Engineer: The target is the RES domain-containing protein from Halothiobacillus: MKVYRIIKTKYVNDAWLGKGAAIAGGRWNSKDVAMVYASDSLALAQLEVLVHLQDSPHLTDFSYFVVDIPESDLRRLEPQDLPNDWDSEPSGMETRHIGDEWVQSESSIGLIVPSATSPESYNVLLNPGMDRFKELVLDTQPTSFAFDKRLNR

The starting design is a 66-residue minibinder: RELSEEELEEIAEEYLERVEKKEKEFREFRKKYGSDSDEFRKAYRKFRKAYREFYEFIAINFGFDW

Structure prediction before any mutation:
Amino acid sequence: MKVYRIIKTKYVNDAWLGKGAAIAGGRWNSKDVAMVYASDSLALAQLEVLVHLQDSPHLTDFSYFVVDIPESDLRRLEPQDLPNDWDSEPSGMETRHIGDEWVQSESSIGLIVPSATSPESYNVLLNPGMDRFKELVLDTQPTSFAFDKRLNR
Amino acid sequence: RELSEEELEEIAEEYLERVEKKEKEFREFRKKYGSDSDEFRKAYRKFRKAYREFYEFIAINFGFDW
């Protein structure tokens, strides 16, 4: 499965650490839990950036990675396991608990989760603490990227 | 002049404290005025602004995650 991750070009050497998620917390991780977020398409990855940075002067200087993760390294969060408020804003504790437990379990390299931003689209959570993940991303190279100018007035 | 990683983390904590304060305020306003009130909507917009500023700072200085 190909997964897409957008990052500021200045941080391409730190793209796989999950440090931003650890500092801020996210929908699927508590503060202090490192997690890498990726998307099932470059289009979804762009949308996820835009919900935070649209019309920002900082919507510049991006790169993206494409990583092919074997299906055997992925698990999918099934719809019946989603909390009722999984897509709330701000995010709730139940989705953070799911992500935290998944990281601690080391049961898979990736966990496929629904996107709260785009129906029928999926983000992929990646566990940066696993040696297998580090091997999969070791030789990846970034590609320079700019958002369409119409997306940033 | 670039800030050290420690300085950036301190600033991140300042942003996070502001986000937490605004979250507490909008939750209090929701209880007091109801979720359909103008008072709640204004408090929620202030929270959303603080949250965007925090995530923007994180994205610029520590890499973007969502």

Analyst: Every structure and effect on binding here is a computed estimate, with nothing measured.

Engineer: The first candidate makes the replacements Y44N, R52F, F62Q and W66V. Binder Y44 and R52 hydrogen-bond to the target backbone at E89 and Q54, F62 rests on target K19 and I23, and W66 on target Y37 and E48. True or false: this costs binding.

Analyst: True, a large loss is predicted, with no reliable placement of the binder. Removing three aromatic rings may strip away too much contact surface, though no single replacement can be blamed.

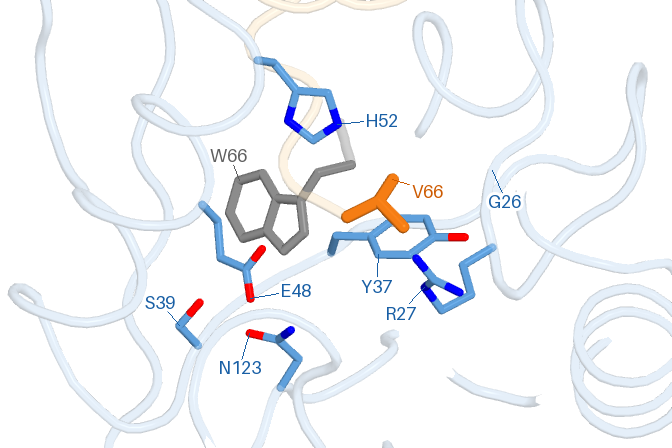
W66V near target Y37, E48 and H52, with the old side chain gray, the new one orange and target residues blue. Only one of the repeated predictions is pictured each time, with dashes for its possible hydrogen bonds; only those that persist from model to model count as bonds in the text.

Engineer: Would Y55P disrupt binding? This second-helix tyrosine lies against target A24 and H52 and hydrogen-bonds to the backbone of target G25.

Analyst: Yes, severely, in the prediction, and the binder's position becomes uncertain. Proline has neither the ring surface nor the hydroxyl, and it probably distorts the helix too.

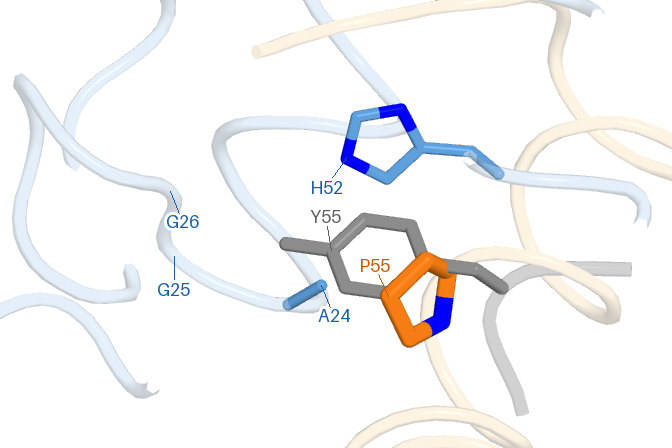
Y55P beside target A24, G25 and H52.

Engineer: Binder F26, in the first helix, touches target P90. Does binding go down after F26L?

Analyst: No, predicted binding stays level. Leucine still meets target P90, so an aromatic ring seems unnecessary here. The starting design remains the current lead.

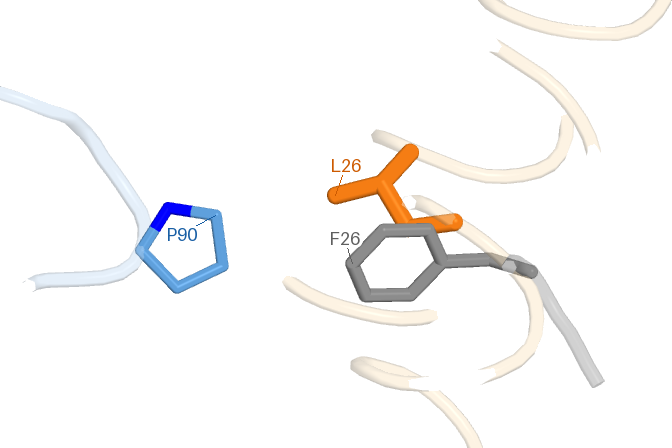
F26L beside target P90.

Engineer: Assess whether A12F, R27F, Y44F and R52F damage binding. Binder A12 and R27 only graze target I23 and P90, while Y44 and R52 make those backbone hydrogen bonds.

Analyst: They do; predicted binding suffers, and no trustworthy pose emerges. Phenylalanine side chains cannot supply either hydrogen bond, which may be part of the cause.

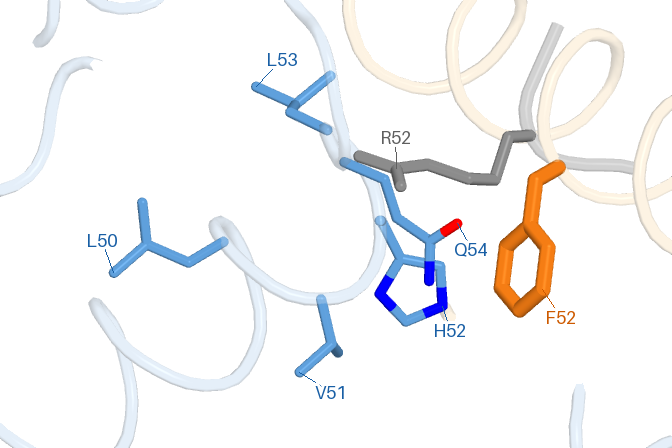
R52F near target H52, L53 and Q54.

Engineer: Do E13R and W66P leave binding intact? Binder E13 forms a salt bridge with target K31, and the terminal W66 contacts target Y37 and E48.

Analyst: Yes, essentially untouched in the prediction, so the current lead stays. Binder R13 has no steady partner, but E20 takes over the bridge. Proline keeps the tryptophan's contacts, suggesting a small ring suffices there.

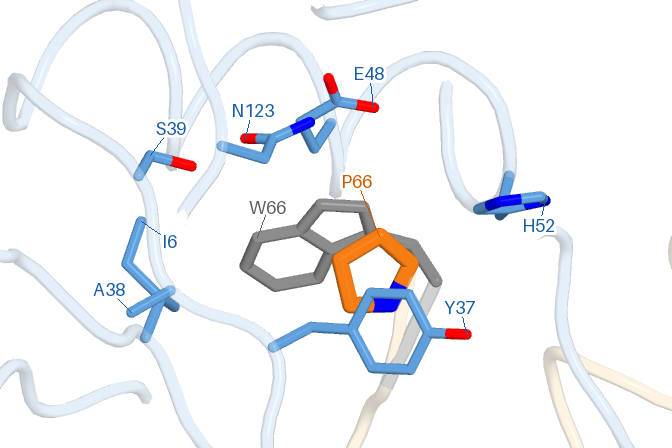
W66P beside target Y37, E48 and N123.

Engineer: True or false: F26I, again replacing the ring against target P90, costs binding.

Analyst: False; binding is predicted to hold, without a gain worth keeping. Isoleucine also reaches target P90, which apparently accepts several hydrophobic shapes.

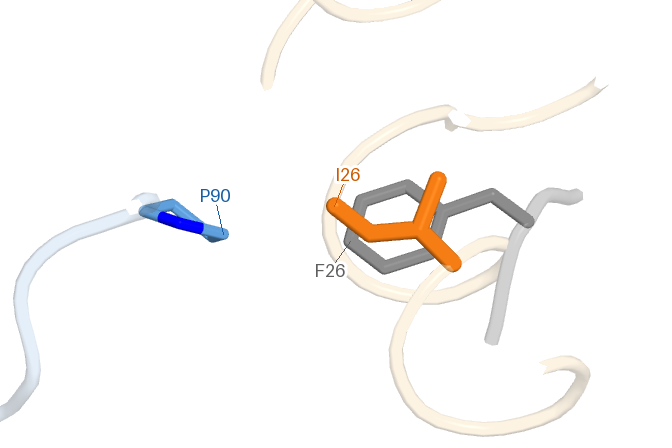
F26I beside target P90.

Engineer: Would E13Y, R27V, F62V and W66N disrupt binding? The old residues bridge to target K31, brush P90, cover K19 and I23, and contact Y37 and E48, respectively.

Analyst: Yes, modelled binding weakens and the pose is unresolved. As in the first candidate, binder positions 62 and 66 both lose their rings, a plausible but unisolated cause.

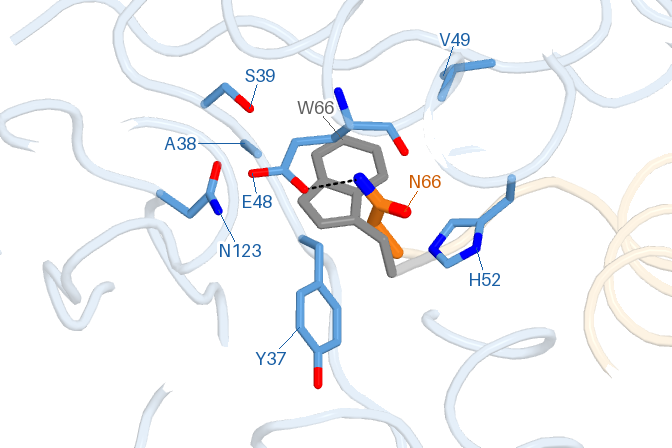
W66N near target Y37, E48 and H52.

Engineer: Next come F47W, F62W, D65L and W66P. Binder F47 touches target P90, and F62 and W66 sit as before. D65 forms a salt bridge with target R5, hydrogen-bonds to the G20 and A21 backbone, and touches Y37. Does binding go down?

Analyst: No, predicted binding goes up, and this becomes the current lead. Binder W47 reaches target E89 as well as P90, while W62 and P66 keep their predecessors' partners. L65 trades the polar bonds for nonpolar contact with target A21. Extra hydrophobic surface may explain the gain, but the credit belongs to the set.

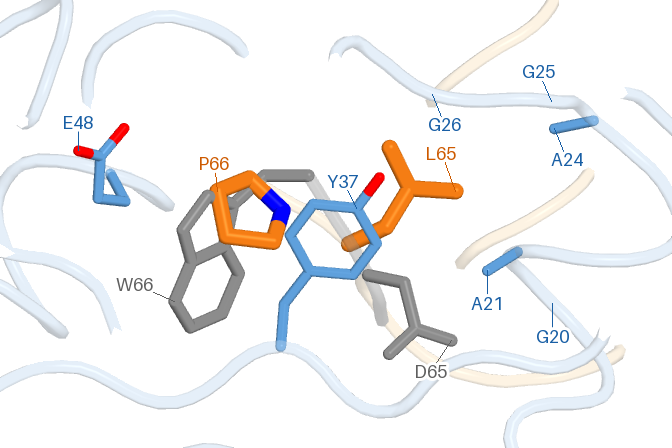
D65L and W66P among target G20, A21, Y37 and E48.

Engineer: Assess whether E13A and E56R damage binding. Binder E13 pairs with target K31, and E56 lies against target L53.

Analyst: They do; predicted binding suffers. Alanine loses the salt bridge, and although arginine still touches target L53, the binder shifts and loses some contact with target P90 and Q54. Since E13 was dispensable earlier, I suspect the charge reversal at 56, without proof.

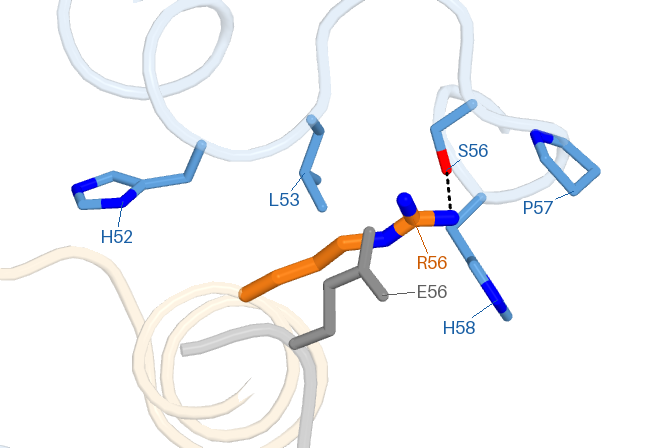
E56R near target H52, L53 and H58.

Engineer: Does F64P leave binding intact? In the current lead, this tail phenylalanine contacts target I7, K8, L53 and F62.

Analyst: Yes, and it improves predicted binding, giving a new current lead. The pose shifts: proline settles against target E48, V49 and H52, binder L8 meets target Y11, and binder F26 leaves target P90. Proline restricts the backbone, so it may hold the tail in a shape that fits this surface.

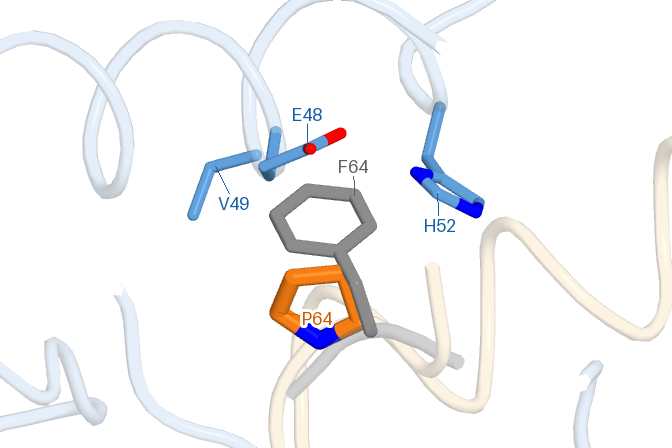
F64P beside target E48, V49 and H52, with the old binder laid onto the new pose.

Engineer: True or false: L8S, Y55W, L65F and P66I cost binding. Binder L8 touches target Y11, and Y55 bonds to the target backbone at A24 and G25. L65 nestles among target G20, A21, G26 and Y37, with a backbone bond to R27. P66 touches target Y37 and E48 and bonds to W28.

Analyst: True, the predicted loss is large. The binder moves, S8 loses its partner, and W55 touches target H52 without the tyrosine's hydrogen bonds. F65 and I66 still reach target Y37 but lose their backbone bonds. Together, the new shapes probably spoil a close fit.

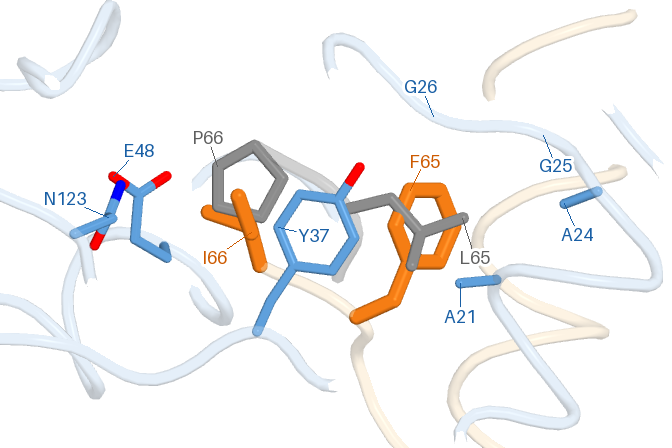
L65F and P66I near target A21, G26, Y37 and E48.

Engineer: Would E9Q and E56F disrupt binding? Binder E9 forms a salt bridge with target K19. E56 touches target L53 and Q54 and hydrogen-bonds to the latter's backbone.

Analyst: Yes, predicted binding falls sharply. Binder Q9 touches target I23 instead, and F56 spreads over target H52, L53 and H58. That nonpolar contact apparently cannot repay the lost polar bonds.

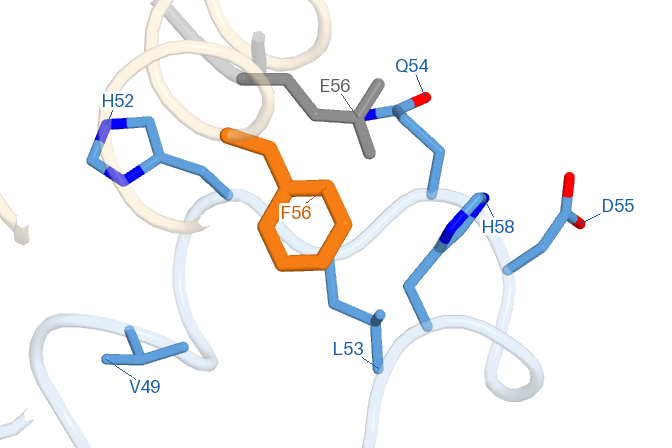
E56F among target H52, L53, Q54 and H58.

Engineer: Does binding go down after L3E, E5A, N61D and P64F? Binder L3 has no regular partner, and E5 bridges to target K19 while sitting near the like-charged D14. N61 touches target Y11, and P64 touches target E48, V49 and H52.

Analyst: Yes, far down in the prediction, with no dependable pose. This undoes the favorable proline and removes a salt bridge, either of which could contribute.

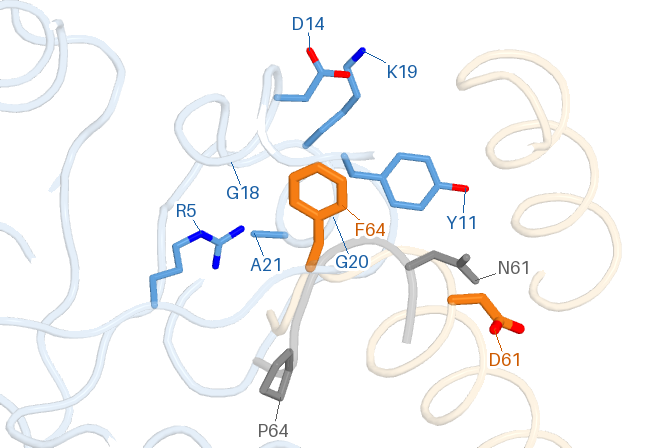
P64F and N61D near target R5, Y11 and K19, with the variant laid onto the earlier design's pose.

Engineer: Assess whether E2L, E5D, L8I and L65I damage binding. Binder E2 skims target K10, E5 pairs with K19, L8 rests on Y11, and L65 occupies the hollow by G20 and Y37.

Analyst: They do; predicted binding suffers badly. Binder L2 and D5 find no lasting partners, and I8 hardly reaches target Y11. I65 keeps target A21 and Y37 and bonds to H52, but leaves the glycines. Even conservative replacements alter reach and branching, which seems to matter here.

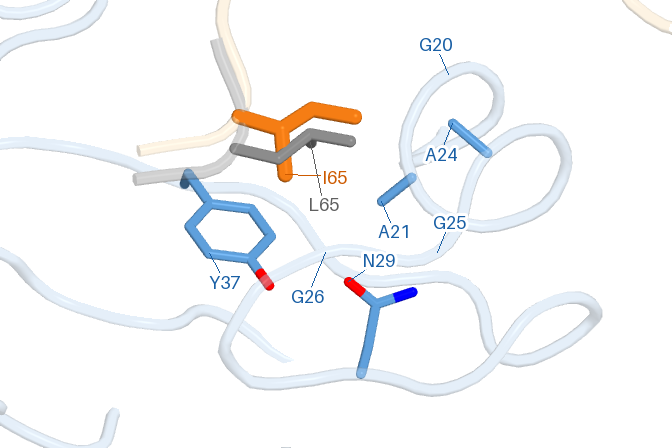
L65I near target G20, A21, G26 and Y37.

Engineer: Do A12L and L65A leave binding intact? Binder A12 is at the fringe of target I23, and L65 sits in that same hollow.

Analyst: No, predicted binding is greatly impaired. Binder L12 adds little contact. A65 keeps target Y37 and the R27 backbone bond but loses G20, A21 and G26, and binder E5 lets go of target K19. Alanine probably underfills the hollow, though A12L may contribute.

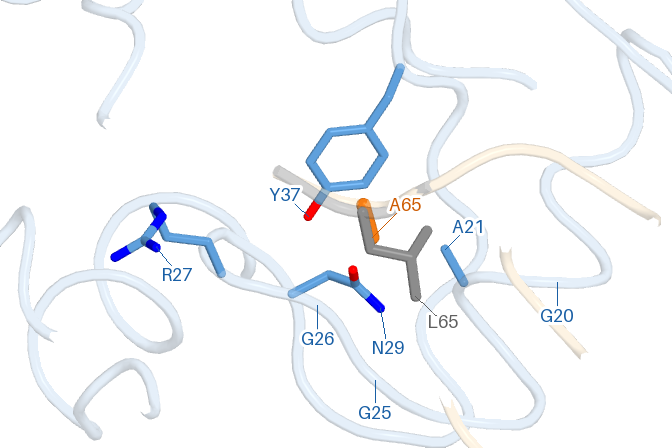
L65A near target G20, A21, R27 and Y37.

Engineer: True or false: R52S, E53Y, E56F and N61F cost binding. Binder R52 and E53 lightly touch target Q54, E56 bonds to its backbone, and N61 lies against target Y11.

Analyst: True, a steep loss is predicted. Binder S52 meets target H52 and Q54, Y53 stays marginal, and F61 keeps target Y11. F56 covers target V49, H52 and L53 but lacks the hydrogen bond, while binder A59 and I60 lose contacts there. The ring may crowd out its neighbors.

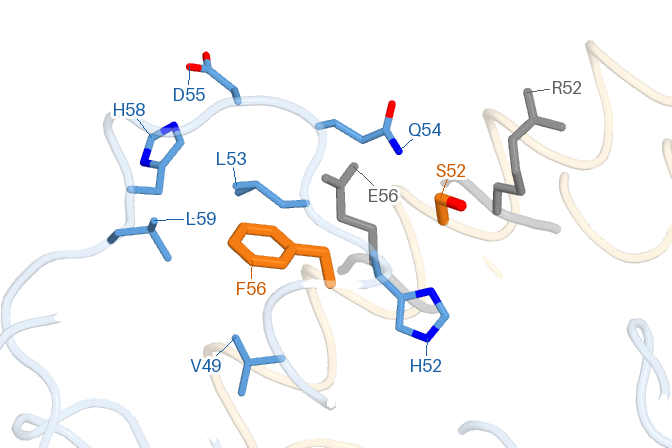
E56F and R52S near target V49, H52, L53 and Q54.

Engineer: Would R48K and N61H disrupt binding? Binder R48 just brushes target E89 and P90, and N61 touches target Y11.

Analyst: No, they enhance predicted binding, and both enter the current lead. Binder K48 has no steady contact, while H61 both leans on target Y11 and hydrogen-bonds to it. Binder E2 also gains a salt bridge with target K10. Histidine's polar ring plausibly suits a tyrosine partner.

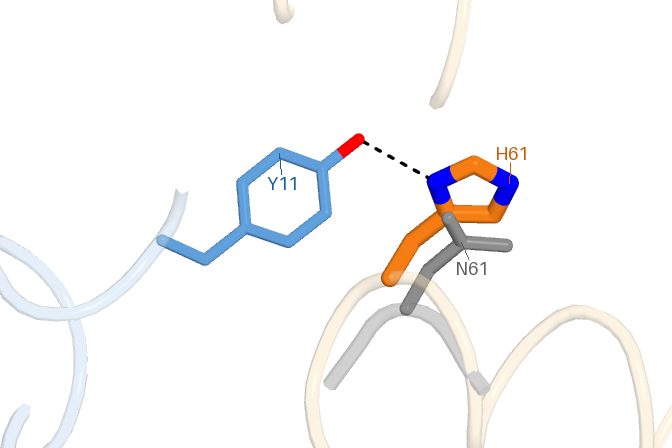
N61H beside target Y11.

Engineer: Does binding go down after W62Y? The tryptophan covers target K19, G20 and I23, and its backbone bonds to target R5.

Analyst: No, predicted binding stays level, and the current lead stands. Tyrosine keeps all those contacts, so either ring seems adequate.

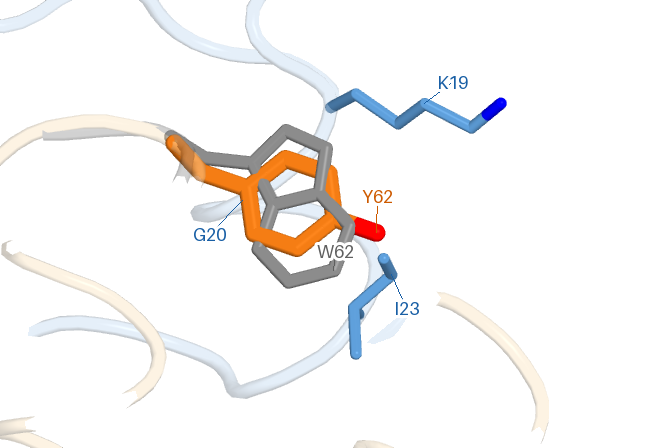
W62Y against target K19, G20 and I23.

Engineer: Assess whether K48R with W62Y damages binding. Binder K48 has no stable partner, and W62 sits as just described.

Analyst: It doesn't; predicted binding is stable, and neither replacement is kept. Binder Y62 holds the same contacts, and R48 only skims target E89 and P90. Restoring arginine changes little, which points to N61H as the likelier source of the earlier gain.

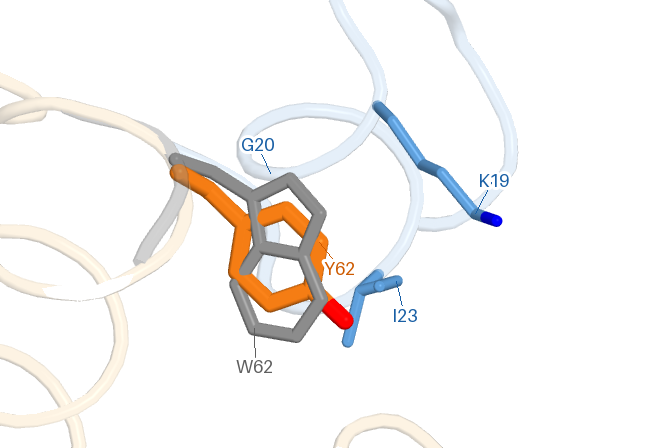
W62Y, from the candidate that includes K48R, beside target K19, G20 and I23.

Engineer: Which design is best overall?

Analyst: The current lead, carrying F47W, R48K, N61H, F62W, F64P, D65L and W66P. Its modelled interface is confident, and its predicted binding is far better than the start's: RELSEEELEEIAEEYLERVEKKEKEFREFRKKYGSDSDEFRKAYRKWKKAYREFYEFIAIHWGPLP

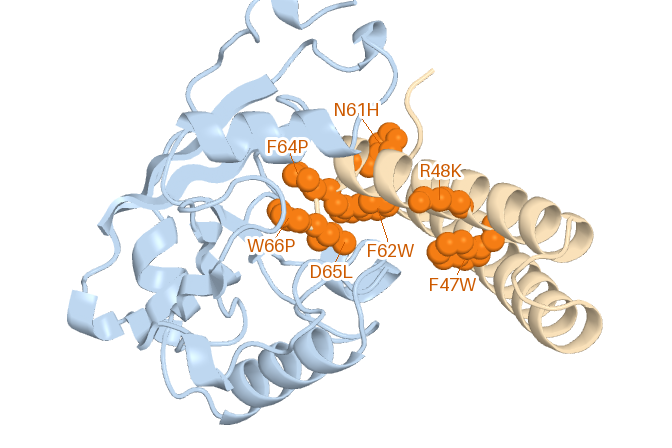
The final complex, with the target pale blue, the binder pale orange and side chains that differ from the start as orange spheres.

Engineer: What does this target want from a binder?

Analyst: The predictions favor an interface carried by the second helix and a compact, nonpolar tail. Binder P64 sits against target E48, V49 and H52, L65 against target G20, A21, G26 and Y37, and P66 against target Y37 and E48. The helix does best with tyrosine at 55 for the target's A24 and G25 backbone, glutamate at 56 by target L53 and Q54, and histidine at 61 for target Y11. Position 62 takes tryptophan or tyrosine over target K19 and I23. The first helix adds glutamates at 5 and 9 for target K19, and leucine at 8 for target Y11. Binder positions 26 and 48 look tolerant.

The clearest things to avoid are proline at 55 and a return to phenylalanine at 64. Phenylalanine or arginine at 56, non-aromatic residues at 62, and exchanging L65 for alanine, isoleucine or phenylalanine also accompany predicted losses, though always alongside other replacements.